A phenylalanine sat on a strand of the replicator initiation protein, with leucines and a tyrosine for neighbors and a glutamate close by. Across this mostly oily patch lay the CDR3 loop of a 121-residue nanobody, the starting design.

The target: MTVIFKEIEAFNKGHRDSIFILKSSLNKIKRGHSMLEVGTLGVLVVDSPQKTHEYIDMVNKHGEDYALGIILGYPPECVLSFTRATLSERKHFGNLSAGSFSFMCPEELKDYAVNYMKDRYGLESQFII

The starting binder: QVQLVETGGGLVQPGGSLRLSCTASGFTFSDSTMNWVRQAPGKGLEWLSSINDIGSATLYADSVKGRFTISRDNAKNTLYLQMNSLQPDDTAVYFCAKEDRRYIHPIIEYWGQGTQVTVSS

The two are predicted to dock like this:
């Protein structure tokens, strides 16, 4: 597994509409975009201002954890599970990778998440605890 | 403020060994999953290894499995990478990194300046 975030390449090619990257990587974006700072370190990069409005609305209604997971296109049950988990519980989540997607997912939702990524995106997944 | 300082790099001959150290400050080291990554000249970052907060679980990239060993000493806030059987393809700047798991997308939040490892005859 590489630390290189394939997300920037996928965004630049139009394969992703929303990505979450470090602020220091913004200079690698080669496509028209809107962005929002998330916490102190991350930047949500989206392909339209409408998606920034959707993100903000979700933050106001459901909180930032939920909004980030949904706007990035992650499986909703994994997003909900992450949002409800304590920091201690999150330490035991695995990492699911599929194409340019990478997100934390509890092991009990592994099969759901694998099927979701295949059904929605046509992607095969790797899951690591 | 988070700081990670890598040391222990240098020039070695093929087949040689090096032990890298990373001293951490500005966060609770014993609560953090830590990683080693490297960047070869003209290439992107490559993840090498992870170790959980208490050191009970480790994971390795296939390219280094069996040759590299990650470990930690939480009393000294220090992460280690023992590198054996080094080859010219291991030439890179090596960084330790703190994983940020506060977001559903795991982010490698911080790294230091890195330490250069050069494997050449």
């Amino acid at each position: 597994m590489t630390v290189i975030f394939k997300e920037i390449e996928a965004f630049n090619k139009g394969h992703r509409d929303s990505i979450f990257i470090l602020k220091s990587s913004l200079n690698k974006i080669k496509r028209g975009h809107s962005m929002l700072e998330v916490g102190t370190l991350g930047v949500l990069v989206v392909d339209s201002p409408q998606k920034t409005h959707e993100y903000i609305d979700m933050v106001n209604k459901h909180g930032e954890d939920y909004a980030l997971g949904i706007i990035l296109g992650y499986p909703p049950e994994c997003v909900l599970s992450f949002t409800r988990a304590t920091l201690s519980e999150r330490k035991h989540f695995g990492n699911l990778s599929a194409g340019s997607f990478s997100f934390m997912c509890p092991e009990e939702l592994k099969d759901y998440a694998v099927n979701y990524m295949k059904d929605r995106y046509g992607l095969e997944s790797q899951f690591i605890i | 403020q988070v700081q990670l300082v890598e040391t222990g790099g240098g020039l070695v001959q093929p087949g040689g060994s090096l032990r890298l150290s990373c001293t951490a400050s500005g966060f609770t080291f014993s609560d953090s999953t830590m990683n080693w990554v490297r960047q070869a000249p003209g290439k992107g970052l490559e993840w090498l290894s992870s170790i959980n907060d208490i050191g009970s679980a480790t994971l390795y990239a296939d390219s280094v499995k069996g040759r590299f060993t990650i470990s930690r000493d939480n009393a000294k806030n220090t992460l280690y990478l023992q590198m054996n059987s080094l080859q010219p393809d291991d030439t890179a700047v090596y960084f330790c990194a703190k994983e940020d798991r506060r977001y559903i997308h795991p982010i490698i939040e911080y790294w230091g300046q890195g330490t250069q490892v050069t494997v050449s005859s």

Every structure and binding effect here was computed, not measured. Numbering runs sequentially along each chain and follows no antibody scheme.

That phenylalanine was the target's F20, and the binder's Y103, H105 and I107 gathered around it. Binder I104 paired its backbone with target M104 while resting against target Y74, V79 and F82. Each variant was built on, and compared with, the best design so far: the incumbent.

The first variant combined D100P and R102E in CDR3, and its predicted hold on the target was looser. D100 had no steady partner, while the backbone of R102 had hydrogen-bonded to target R90. The variant could not be placed reliably. Proline may have constrained the loop, or the charge reversal may have been unwelcome.

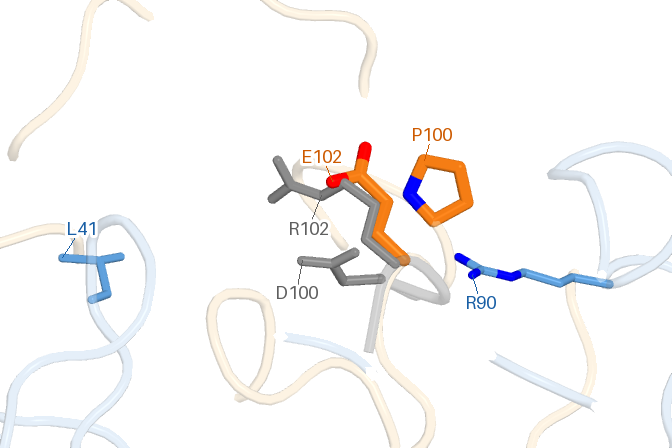
D100P and R102E near target L41 and R90, with old side chains in gray, new ones in orange and target residues in blue. These views use one predicted model apiece and draw its polar contacts as dashes; the discussion ignores those that don't recur across predictions.

Taken on its own, A57S in CDR2 appeared binding-neutral in the prediction. The alanine had made no lasting contact, and the serine only grazed target I129, leaving its hydroxyl little to do. The starting design stayed.

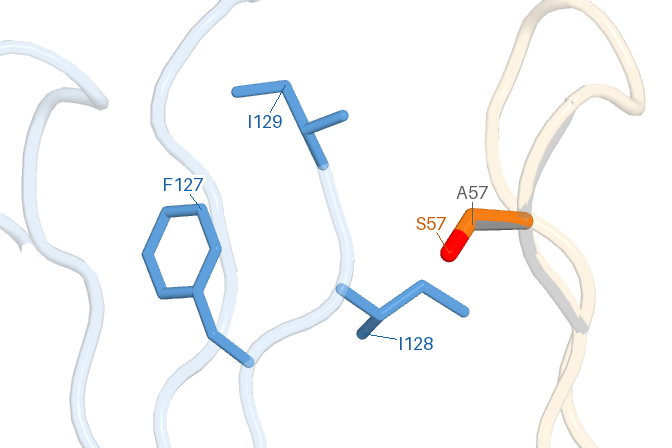
A57S beside target F127, I128 and I129, with the old binder laid onto the new pose.

With Y103E and P106L in CDR3, the binder was predicted to underperform the incumbent. Y103 had nestled against target F20, V38 and L68, and P106 against target F103 and M104. No convincing complex emerged afterward. A charge among oily residues and the loss of proline's rigidity were both plausible costs.

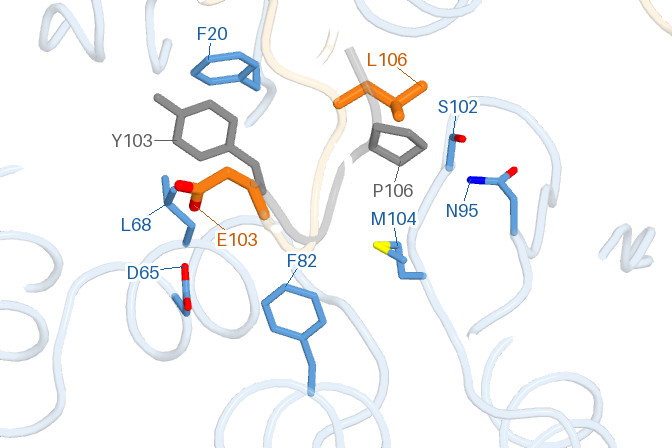
Y103E and P106L among target F20, L68, F82 and M104.

Carrying D53W in CDR2, the binder formed a stronger modelled interaction than the incumbent. The aspartate had merely brushed target K91, whereas the tryptophan lay against target H92, probably offering its ring a broad surface. Elsewhere, binder N52 gained packing and a hydrogen bond with target I129, and binder E99 hydrogen-bonded to target N95, though binder L59 left target I128. The swap was carried forward.

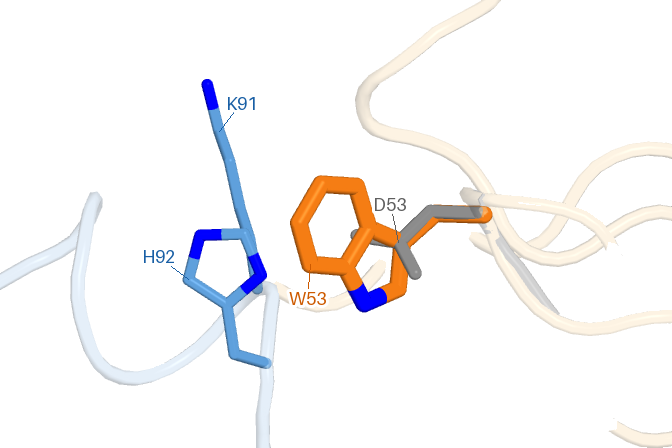
D53W beside target K91 and H92, with the old binder laid onto the new pose.

The computed interface for R101F in CDR3 was likely worse than the incumbent's. The arginine had hydrogen-bonded to the target's F93 backbone and N95 while leaning on its M104. Phenylalanine met target L87 and M104 but could donate no hydrogen bonds, and binder E99 also lost target N95. Extra oily contact apparently could not replace that polar network.

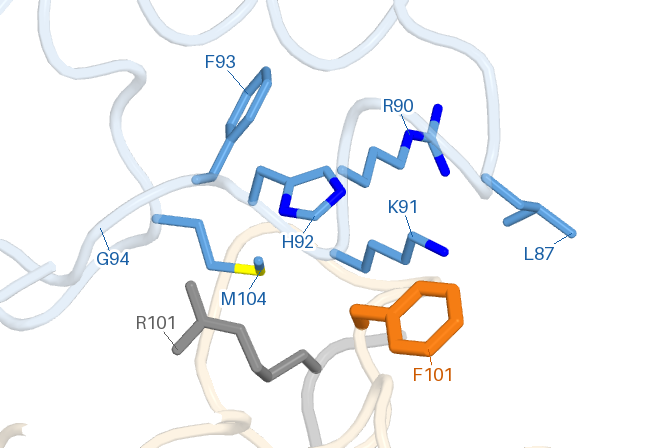
R101F among target L87, F93 and M104.

Swapping in W53H and R101E together left the predicted hold far looser. The tryptophan's contact with target H92 and the arginine's bonds to target F93 and N95 gave way to an uncertain placement. Histidine offers a smaller ring and glutamate cannot stand in as a donor, so either could have contributed.

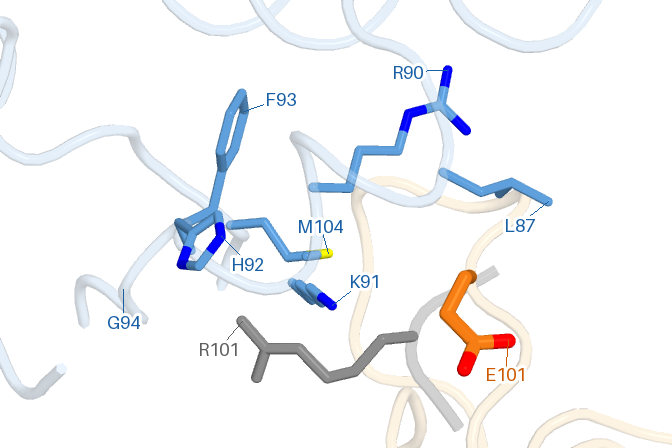
R101E near target R90, K91, F93 and M104.

By itself, Y103M in CDR3 appeared to disfavor binding in the model. Methionine touched the same target residues as tyrosine, F20, V38 and L68, and binder H105 even picked up target L72. The contacts did not explain the decline, though a rigid ring may fill this spot better than a flexible chain.

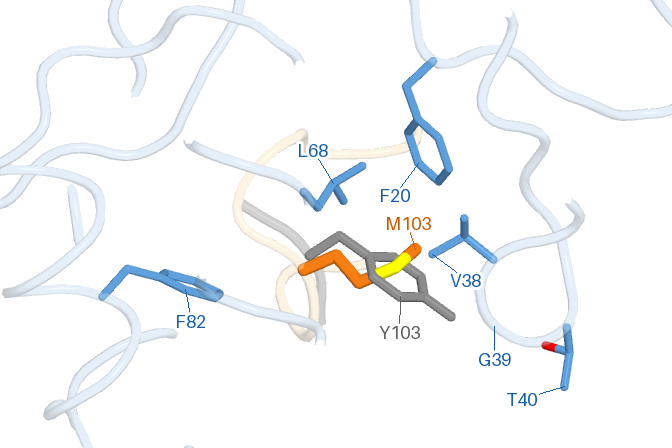
Y103M against target F20, V38 and L68.

The Y103G variant was predicted to underperform the incumbent by a wide margin. Glycine left no side chain to cover target F20, V38 and L68, and the binder found no dependable seat. Lost packing and a floppier loop were the likely reasons.

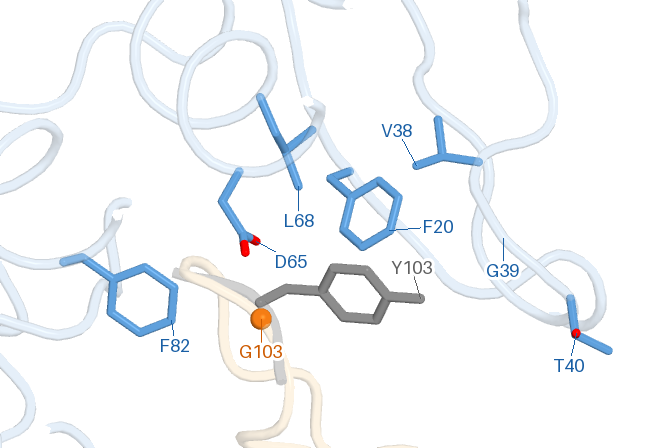
Y103G with target F20, V38 and L68.

With D31S in CDR1, the modelled interaction was weaker than the incumbent's. Both side chains rested against target K91, but only aspartate formed a salt bridge with it. That suggested the negative charge mattered beyond simple touch.

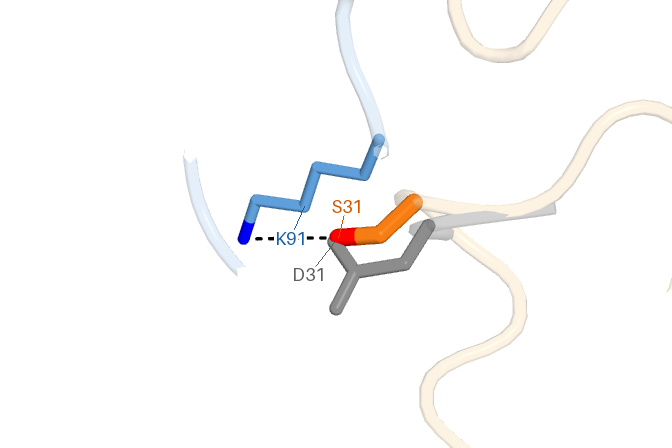
D31S next to target K91.

For R101W with H105L, both in CDR3, the computed interface was likely far worse. R101 had bonded to target F93 and N95, while H105 had hydrogen-bonded to target E7 and pressed against target F20 and Y74. No trustworthy arrangement remained to inspect. Both swaps put hydrophobic groups where polar partners waited, but their effects could not be separated.

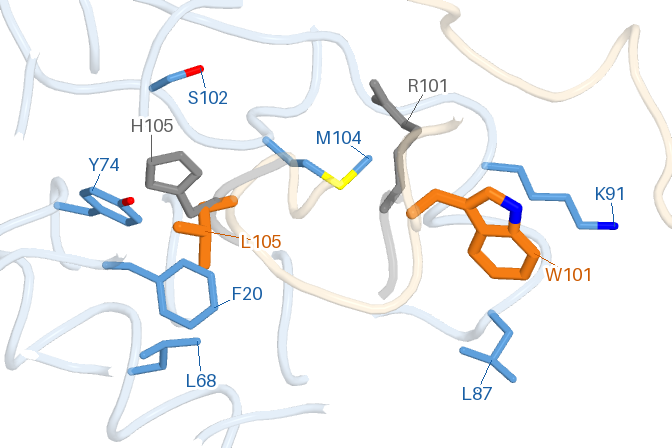
R101W and H105L among target F20, Y74, K91 and M104.

R101D made the predicted hold far looser. Arginine had reached the target's F93 backbone, N95 and M104; with aspartate, the complex could not be modelled with confidence. Like phenylalanine and glutamate, this short acid has no side-chain donor, which supported the idea that the position needed a long, hydrogen-bond-donating arm.

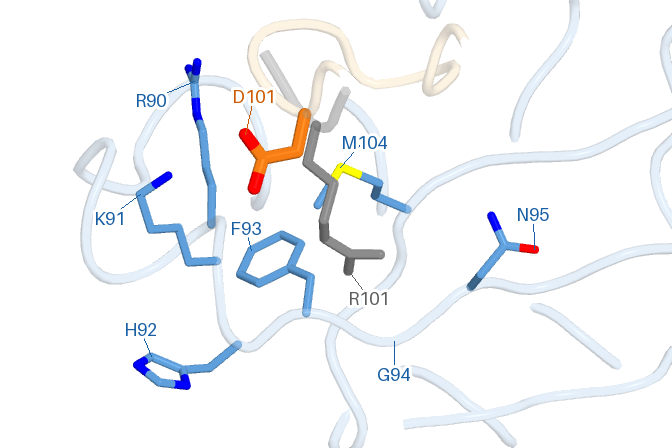
R101D near target F93, N95 and M104.

Taken together, D100N and H105K in CDR3 appeared to favor binding in the prediction. Lysine kept histidine's packing against target E7, F20 and Y74, and replaced the hydrogen bond to E7 with a salt bridge. A hydrocarbon stem with a charged tip seemed well suited to aromatic rings beside an acid. Binder position 100 went from no steady contact to skimming target L41, and binder L59 returned to target I128. Neither swap could claim sole credit, and both joined the incumbent.

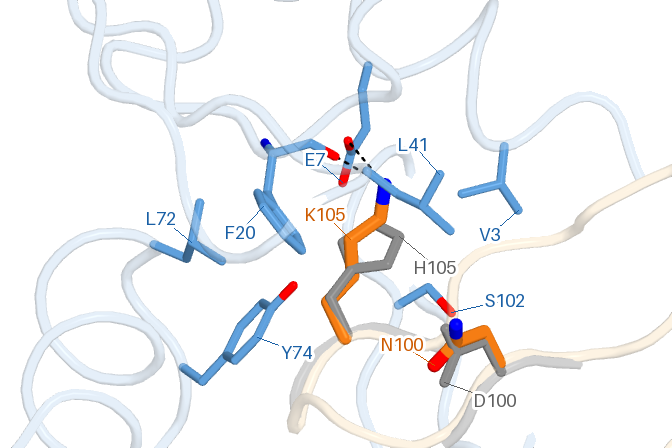
D100N and H105K with target E7, F20, L41 and Y74.

With K105G, the binder was expected to underperform this new incumbent. The salt bridge to target E7 and the packing against target F20 disappeared, leaving glycine in faint contact with target Y74 and S102. The lysine's stem, tip or both had evidently been contributing.

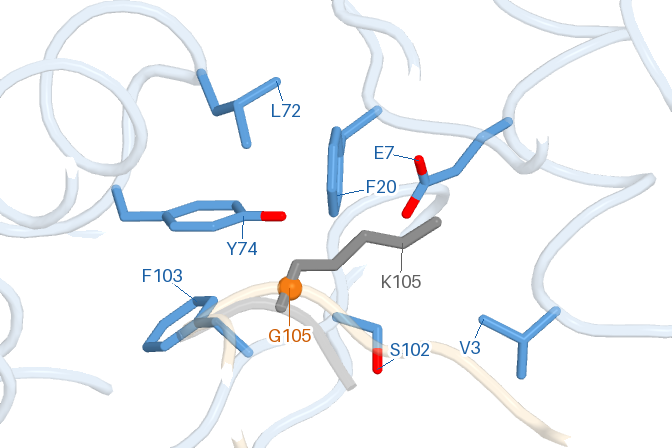
K105G near target E7, F20, Y74 and S102.

Carrying N100K, the binder formed a weaker predicted interaction than the incumbent. Asparagine's light touch on target L41 vanished and lysine found no regular partner, although the backbone of binder R102 gained a hydrogen bond to target R90. These small shifts offered no clear explanation.

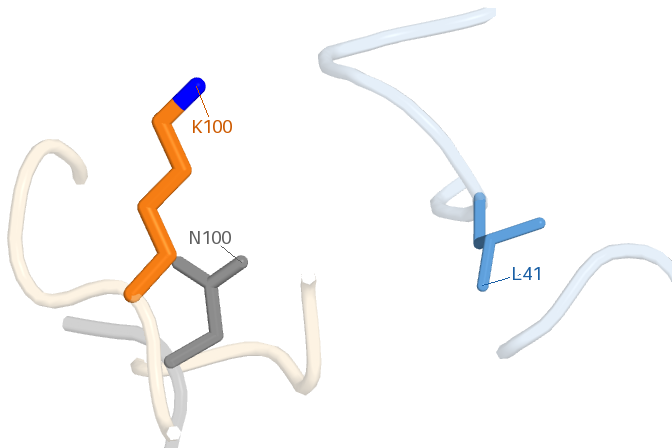
N100K beside target L41.

The computed interface for A57S in CDR2 with E109D in CDR3 was likely better than the incumbent's. Serine sat against target I128 as alanine had by then, and aspartate grazed target L22 as well as the L41 that glutamate had brushed. Farther off, binder V37 and I108 both gained contact with target I4, hinting at a subtle reseating. A57S had been neutral alone, but in an earlier background, so the credit remained unassigned. Both swaps were kept.

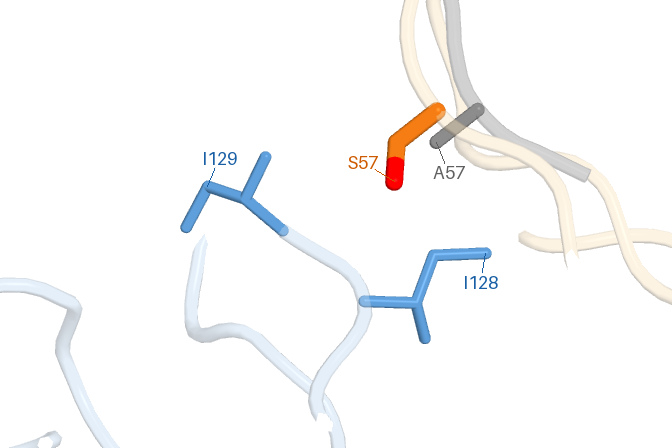
A57S beside target I128 and I129.

T33F in CDR1 tightened the predicted hold. Threonine had scarcely reached target N95, while phenylalanine lay against both N95 and I128 of the target, probably filling spare room. Binder S57 gave up its packing against target I128, but binder L59 reached target Q126 and binder R101 added a hydrogen bond to the target's K91 backbone. This variant became the incumbent.

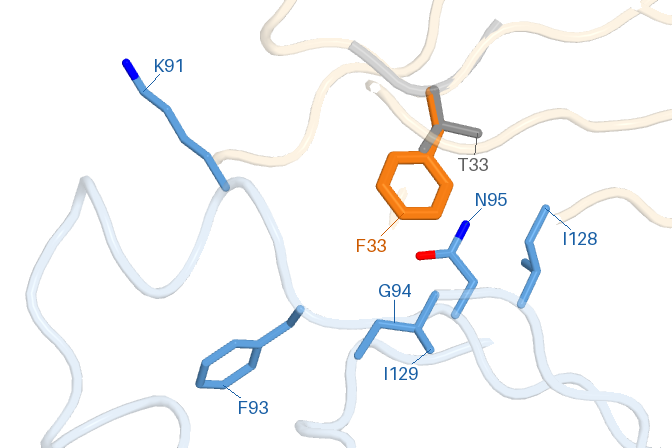
T33F among target K91, N95 and I128.

As a pair, F33T and W53S appeared to disfavor binding strongly in the model. The rings had covered target N95, I128 and H92, and neither small replacement kept a steady contact. Binder D31, N52 and E99 also lost contacts, although binder S57 gained some with target I129. The rings may have been supporting their neighbors as well as supplying surface.

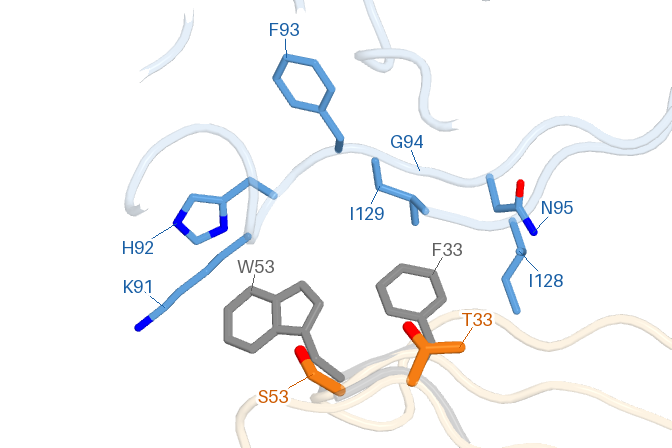
F33T and W53S near target H92, N95 and I128.

The S57D variant was predicted to perform like the incumbent. Serine had been only lightly touching target I128 and I129; aspartate settled against the former and hydrogen-bonded to the latter's backbone. The cost of stripping water from an acid may have cancelled the gain, and the swap was not kept.

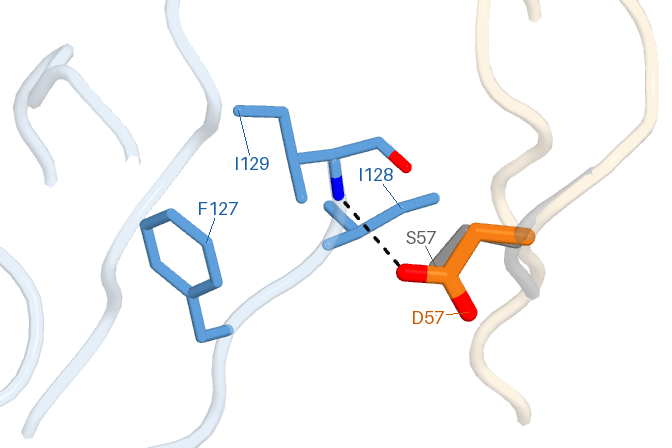
S57D beside target F127, I128 and I129.

The best design overall carried T33F, D53W, A57S, D100N, H105K and E109D. Its interface was confidently modelled, and its predicted binding was far better than the starting design's.

Its sequence: QVQLVETGGGLVQPGGSLRLSCTASGFTFSDSFMNWVRQAPGKGLEWLSSINWIGSSTLYADSVKGRFTISRDNAKNTLYLQMNSLQPDDTAVYFCAKENRRYIKPIIDYWGQGTQVTVSS

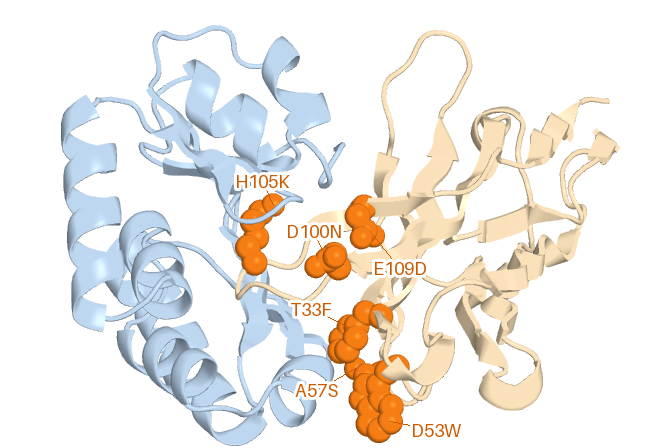
The whole final complex, with the target in pale blue, the binder in pale orange and side chains that differ from the start as orange spheres.

The predictions favored a CDR3 that matched oily surface with oily side chains and met polar groups precisely. On the binder, that meant an aromatic Y103 over target F20, V38 and L68, a long donor at R101 for the target's F93 backbone and N95, and a positive K105 reaching target E7. Binder I104, P106 and I107 supplied further packing, though none was tested alone. Outside CDR3, the models favored rings at binder positions 33 and 53, against target N95, I128 and H92, and an acid at binder position 31 facing target K91.

They disfavored acids or hydrophobic rings at binder position 101, glycine at 103 or 105, methionine at 103, lysine at 100, and shrinking 33 and 53 together. Binder position 57 was more forgiving, and extra contacts there did not necessarily improve predicted binding.